Minibinder replacements against an HPt domain-containing protein

The target is an HPt domain-containing protein from Hyphomonadaceae.

Target sequence: MTETFALLDREHLKAMTGGDNDLAVEVIEIFRHQAEIWSRMLDPHAEASQWADAAHTLKGASLGIGAILLASKCEKAEKAGRSETPPSVTAAAVMISDIKDALGETLEEVAQVLYEFTSSPPRRAS

Starting binder: DSIEELLKALSSGDEEALDKIAEKIFEIFYSIFKAKEADKEEREIAEKIAKKLVKIYKKVMKKQD

All structures and effects on binding here are computed from a model of the complex, not measured.

Trial 1 makes the replacement E44Q in the binder's second helix, where Glu44 has no lasting contact with the target. Predicted affinity is essentially unchanged, and the starting design remains the running best. Gln44 also stays clear of the target.

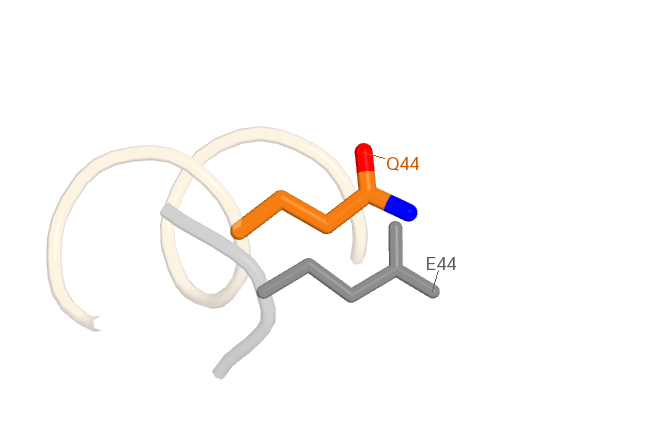
E44Q, with no target residue near enough to draw; close-ups show old side chains in gray, new ones in orange and target residues in blue. The close-ups each come from a single predicted structure, whose polar contacts are dashed; a bond that most other predictions lack is treated as absent in the text.

Trial 2 combines F26L, F33Y, Y57F and K58R. In the first helix, Phe26 rests on target Ile30, Phe31, Ala61, Gly64 and Ile65, and Phe33 on target His12. In the second, Tyr57 touches target Ile30 and hydrogen-bonds to His33 and Gln34, while Lys58 pairs with target Glu26. The variant is a poorer predicted binder and is dropped. It cannot be placed reliably on the target, so contacts offer no explanation.

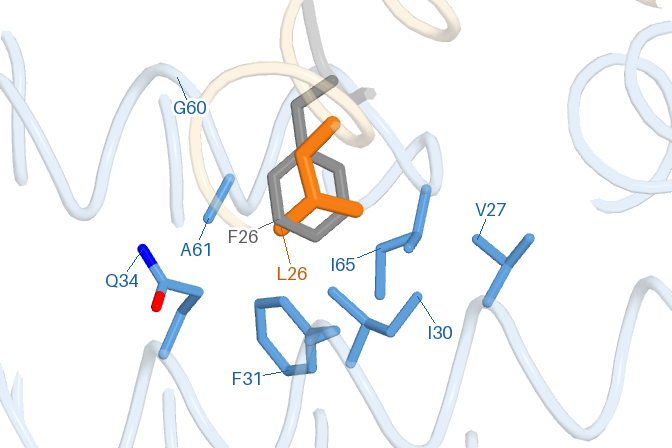
F26L near target Ile30, Phe31, Ala61 and Ile65.

Trial 3 tests D19T in the first helix, where Asp19 hydrogen-bonds to target Gln34 and lies against Trp38. Predicted affinity rises, and this becomes the running best. Thr19 keeps both contacts and adds a hydrogen bond to target Trp38. A small, neutral hydroxyl side chain probably costs less to bury here than a carboxylate.

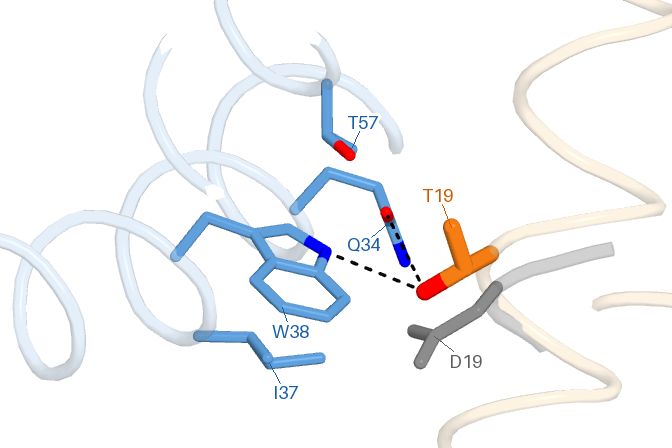
D19T beside target Gln34 and Trp38.

Trial 4 brings T19H, F33L, E47S and Y57W. Thr19 and Tyr57 both hydrogen-bond to target Gln34, Phe33 touches target Asp9 and His12, and Glu47 touches target Leu23. The predicted effect is negative, and nothing is kept. His19 bonds only to target Trp38, Trp57 packs without hydrogen bonds, Leu33 retains only target His12, and Ser47 hardly reaches the target. Losing both bonds to Gln34 is a plausible cause, though no replacement is isolated.

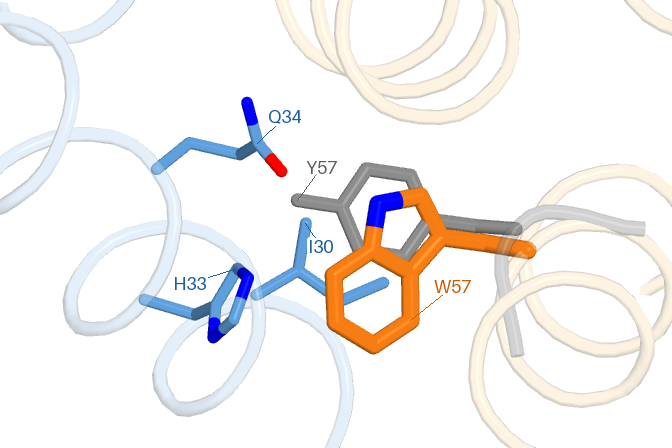
Y57W with target Ile30, His33 and Gln34.

Trial 5 makes F26L alone. In the running best, Phe26 spans target Val27, Ile30, Phe31, Ala61 and Gly64. The variant is expected to be a weaker binder, so Phe26 stays. Leu26 reaches only target Ala61 and Gly64, suggesting that it is too small to fill this hydrophobic pocket.

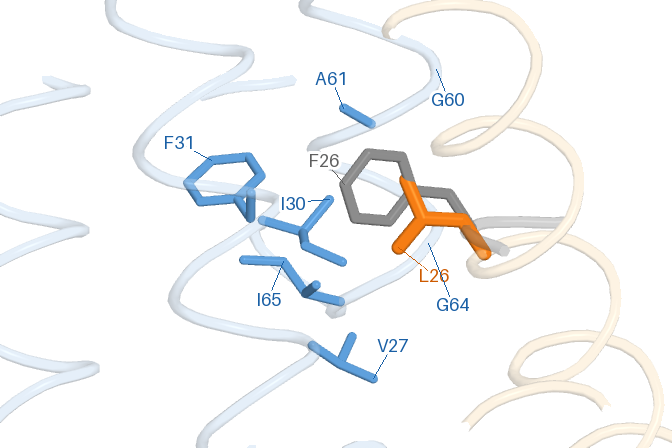
F26L among target Val27, Ile30, Phe31, Ala61 and Gly64.

Trial 6 joins F29T, E41K, E47K and M61I. Phe29 covers target Met16, Leu23, Val27 and Gly64, Glu47 touches target Leu23, Met61 touches target His33, and Glu41 is off the interface. Predicted affinity holds level, and the running best stands. Thr29 gives up target Leu23 but hydrogen-bonds to the backbone of Gly64, perhaps an even trade. The other positions keep their contact patterns.

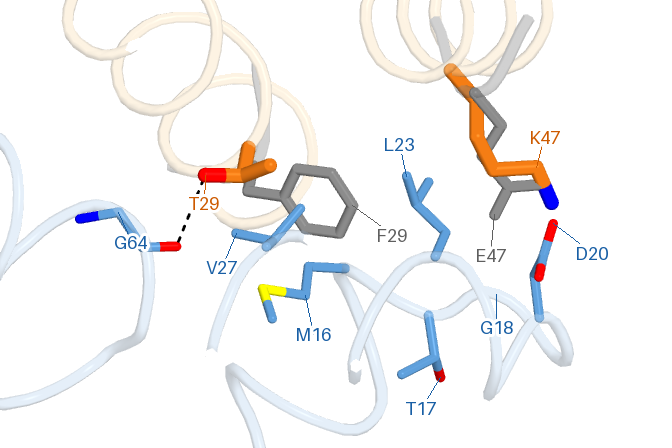
F29T and E47K near target Met16, Leu23, Val27 and Gly64.

Trial 7 introduces E23N, K24R, F33A and Q64N. Phe33 lies on target Asp9 and His12, Glu23 grazes target Thr57, and Lys24 and Gln64 have no persistent partners. The predicted effect is neutral, and the set is left behind. Ala33 still meets target His12, so the ring appears dispensable. Binder Glu47 also slips off target Leu23.

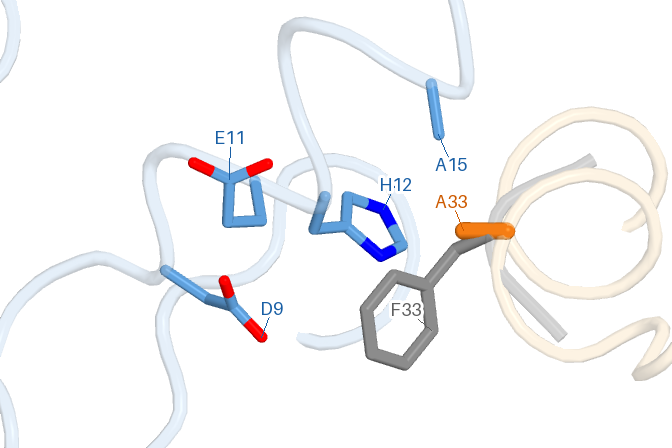
F33A beside target Asp9 and His12.

Trial 8 applies I25T, F29Y, E47Q and K58M. Ile25 and Phe29 share target Val27, Glu47 touches target Leu23, and Lys58 forms a salt bridge with target Glu26. Predicted binding is about the same, so none is adopted. Thr25 loses contact and Thr19 loses its bond to target Trp38, while Tyr29 keeps most of the ring's packing and Gln47 bonds to the backbone of target Ala15. Met58 packs against target Glu26, Glu29 and Ile30, and binder Lys55 takes over the salt bridge, which may compensate.

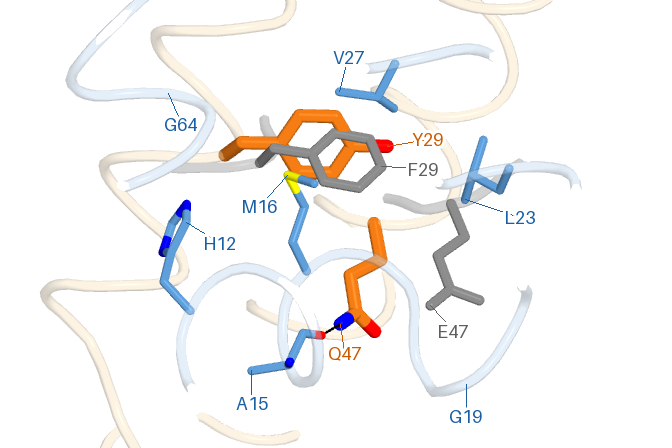
F29Y and E47Q near target Ala15, Met16, Val27 and Gly64.

Trial 9 is Y57R, replacing the tyrosine that lies on target Ile30 and bonds to His33 and Gln34. Predicted affinity falls sharply, and Tyr57 is retained. No dependable binding mode emerges. A flexible, charged arginine presumably cannot supply both the flat packing surface and the well-positioned hydroxyl.

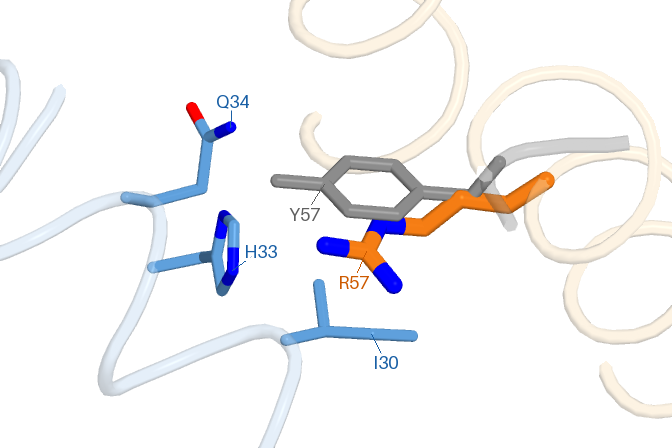
Y57R with target Ile30, His33 and Gln34.

Trial 10 tries V54F in the second helix, where Val54 sits against target Glu26 and Ile30. The replacement is predicted to diminish binding and is discarded. Phe54 additionally reaches target Leu23 and Val27, so the contacts alone do not explain the loss. The ring may be too bulky to let the helices settle together.

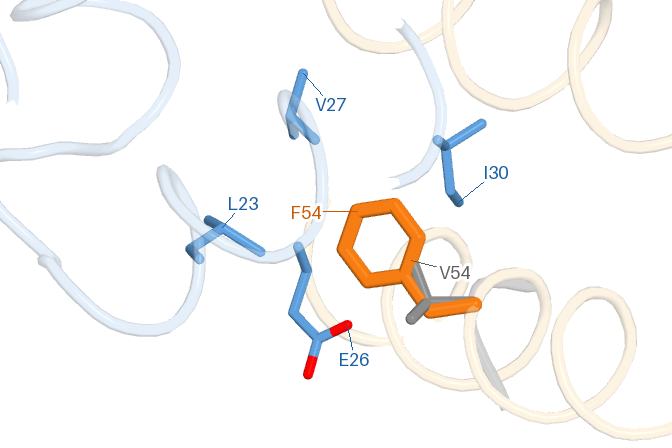
V54F against target Leu23, Glu26, Val27 and Ile30.

Trial 11 groups E15R, F33H, K51F and Y57F. Glu15 brushes target Ile37, Phe33 touches target Asp9 and His12, Lys51 forms a salt bridge with target Asp20, and Tyr57 bonds to target His33 and Gln34. This is a much poorer predicted binder, and it is set aside. Arg15 remains marginal and His33 of the binder gains a hydrogen bond to target His12, but Phe51 and Phe57 offer only packing. The lost salt bridge and tyrosine bonds are likely contributors.

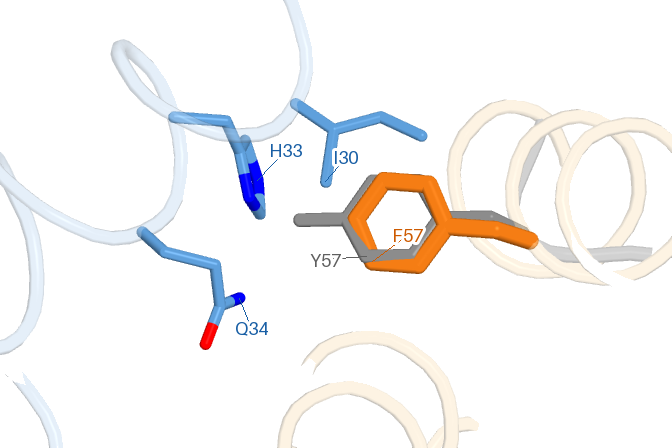
Y57F next to target Ile30, His33 and Gln34.

Trial 12 makes D1H, L7P, E15I and E47K. Asp1 and Leu7 are loop residues without steady partners, Glu15 skims target Ile37, and Glu47 touches target Leu23. The predicted effect is positive, and all four enter the running best. Ile15 now packs against target Trp38, Lys47 stays on Leu23, and His1 and Pro7 remain off the interface. Hydrophobic contact with the tryptophan may help, as may a positive charge near target Asp20, but neither is tested alone.

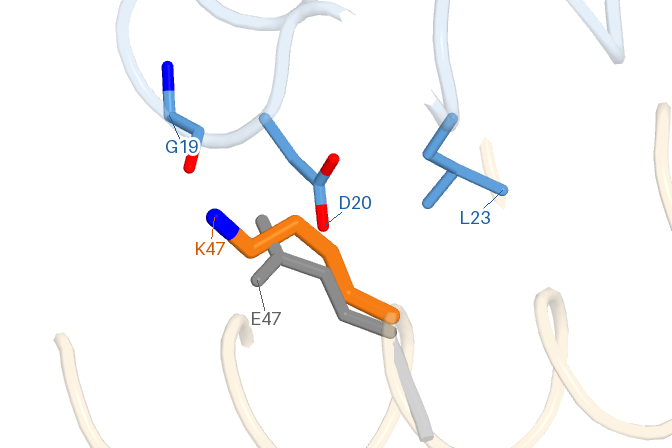
E47K near target Gly19, Asp20 and Leu23.

Trial 13 combines H1D, I3N, L18F and F26L. His1 and Ile3 have no regular contacts, Leu18 just reaches target His33 and Gln34, and Phe26 fills its pocket. Predicted affinity falls steeply, leaving the running best in place. Phe18 packs on target His33, but Leu26 again touches only target Ala61 and Gly64, and binder Phe29 loses Gly64. Given trial 5, F26L probably explains part of the drop.

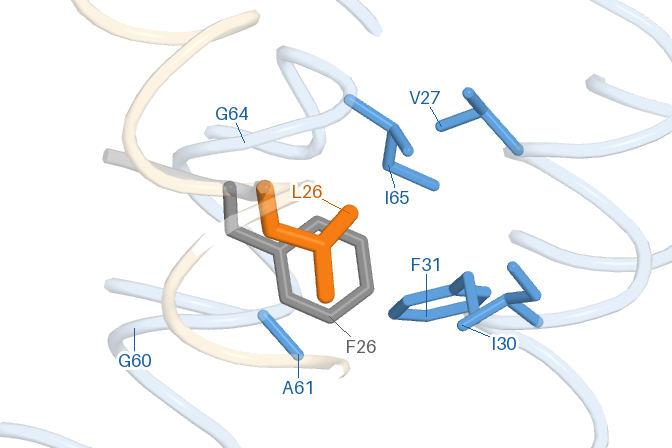
F26L among target Val27, Ile30, Phe31, Ala61 and Gly64.

Trial 14 tests L18I, A22G, V54A and Y57R. Leu18 grazes target His33 and Gln34, Ala22 touches target Gln34, and Val54 and Tyr57 both rest on target Ile30. A far weaker binder is expected, and the variant is dropped. Its placement is too uncertain to assign contacts, though Y57R alone produces a large predicted loss in trial 9.

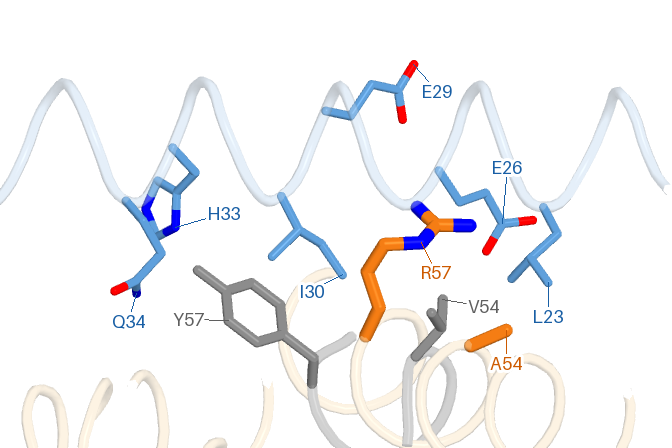
Y57R and V54A overlaid on the earlier design's pose, with target Glu26, Ile30, His33 and Gln34.

Trial 15 pairs F29Y with Y57E. Phe29 covers target Met16, Leu23, Val27 and Gly64, while Tyr57 engages target Ile30, His33 and Gln34. The predicted effect is strongly negative, and neither is kept. The model finds no convincing arrangement. Since Tyr29 is tolerated in trial 8, the charged Glu57 is the likelier cause.

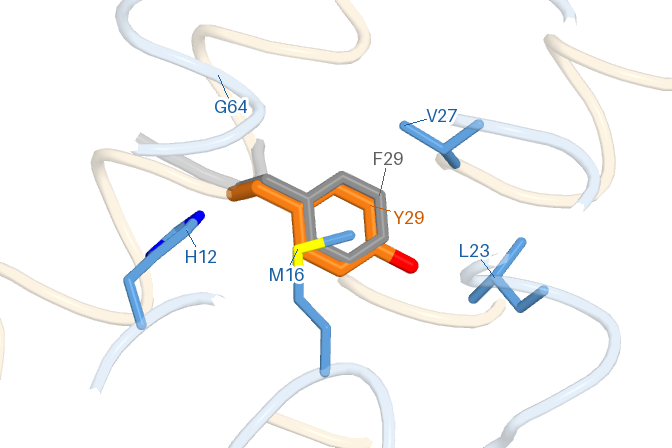
F29Y overlaid on the earlier design's pose, with target Met16, Leu23, Val27 and Gly64.

Trial 16 makes K8E, at a loop position off the interface, and F29T, on the patch around target Met16 and Val27. Predicted affinity barely moves, so the running best is unchanged. Glu8 finds no partner, and Thr29 again exchanges target Leu23 for a backbone hydrogen bond to Gly64.

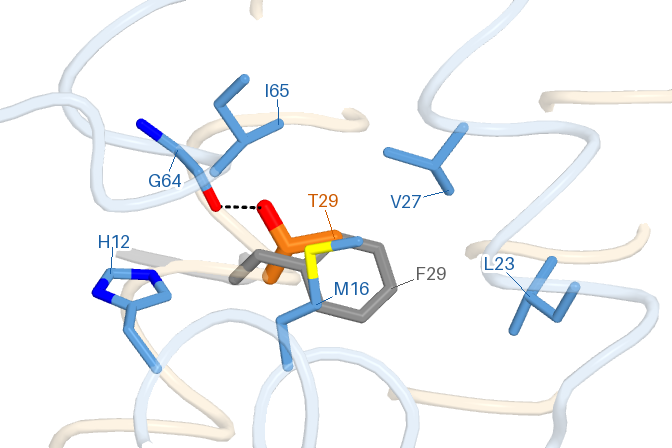
F29T near target Met16, Leu23, Val27 and Gly64.

Trial 17 combines F29T and F33A, removing rings a helical turn apart that touch the target around Met16 and His12, respectively. The pair is predicted to boost binding and joins the running best. Thr29 bonds to the backbone of target Gly64, Ala33 meets target His12 and Met16, and binder Tyr30 gains His12. Each replacement has appeared without the other only in neutral trials, so shrinking both may be what lets this stretch of helix fit more closely.

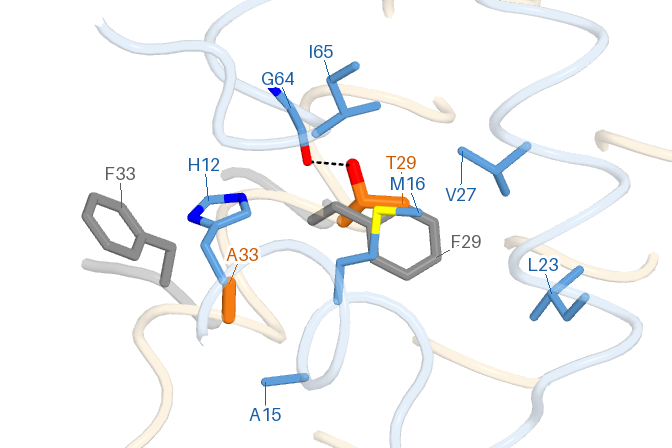
F29T and F33A with target His12, Met16, Val27 and Gly64.

Trial 18 applies I15G and Y57F. Ile15 lies against target Trp38, and Tyr57 bonds to target His33 and Gln34. Predicted affinity falls, and both are rejected. Gly15 loses contact, and Phe57 packs on target Ile30 and His33 without hydrogen bonds; either could be responsible. Elsewhere, Lys47 gains target Asp20 and Tyr30 loses target His12.

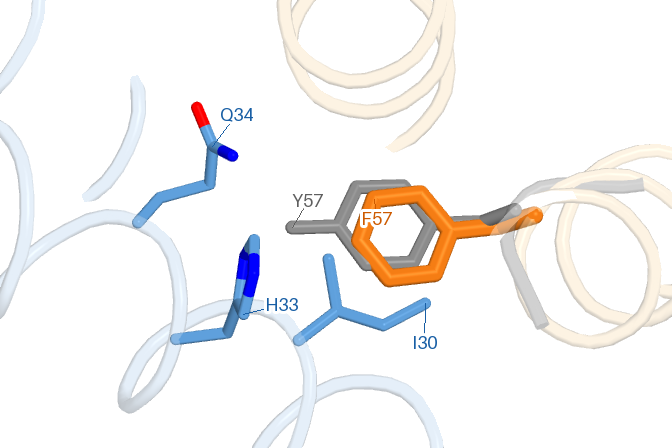
Y57F beside target Ile30, His33 and Gln34.

Trial 19 makes I3Y, in the loop away from the target, and I25M, where Ile25 touches target Val27. Predicted binding shows no real change, and neither is carried forward. Tyr3 stays free, while Met25 adds target Ile30 to no evident benefit.

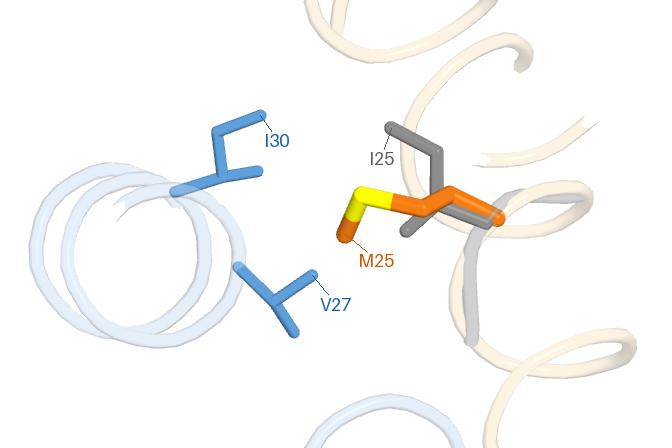
I25M with target Val27 and Ile30.

The best design overall comes from trial 17 and carries D1H, L7P, E15I, D19T, F29T, F33A and E47K. It is a far better predicted binder than the start, with a confidently modelled interface.

Final binder: HSIEELPKALSSGDIEALTKIAEKIFEITYSIAKAKEADKEEREIAKKIAKKLVKIYKKVMKKQD

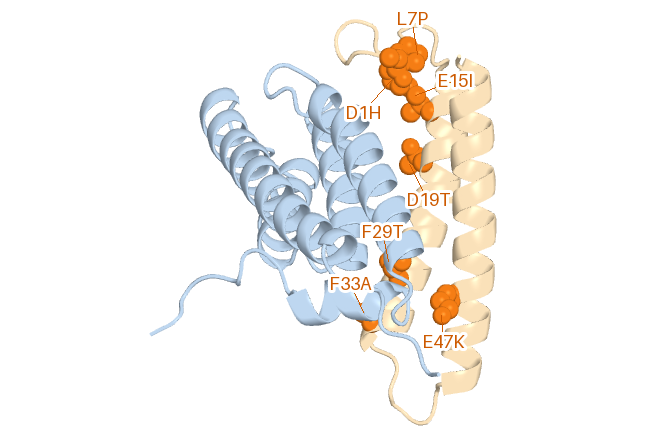
The final complex, with the target pale blue, the binder pale orange and side chains that differ from the start as orange spheres.

For this target, the predictions favor two aromatic anchors on the binder: Phe26 filling the pocket around target Ile30, Phe31 and Ala61, and Tyr57 lying on target Ile30 while bonding to His33 and Gln34. They also favor a small hydroxyl side chain at binder position 19, facing target Gln34 and Trp38, and the compact pair Thr29 and Ala33, along target His12, Met16 and Gly64. With less certainty, they support a hydrophobic residue at position 15 and lysines that pair with target Asp20 and Glu26. The replacements to avoid, on these predictions, are leucine at binder position 26, a bulky ring at 54, and a charged residue at 57, where every variant lacking the tyrosine scores lower.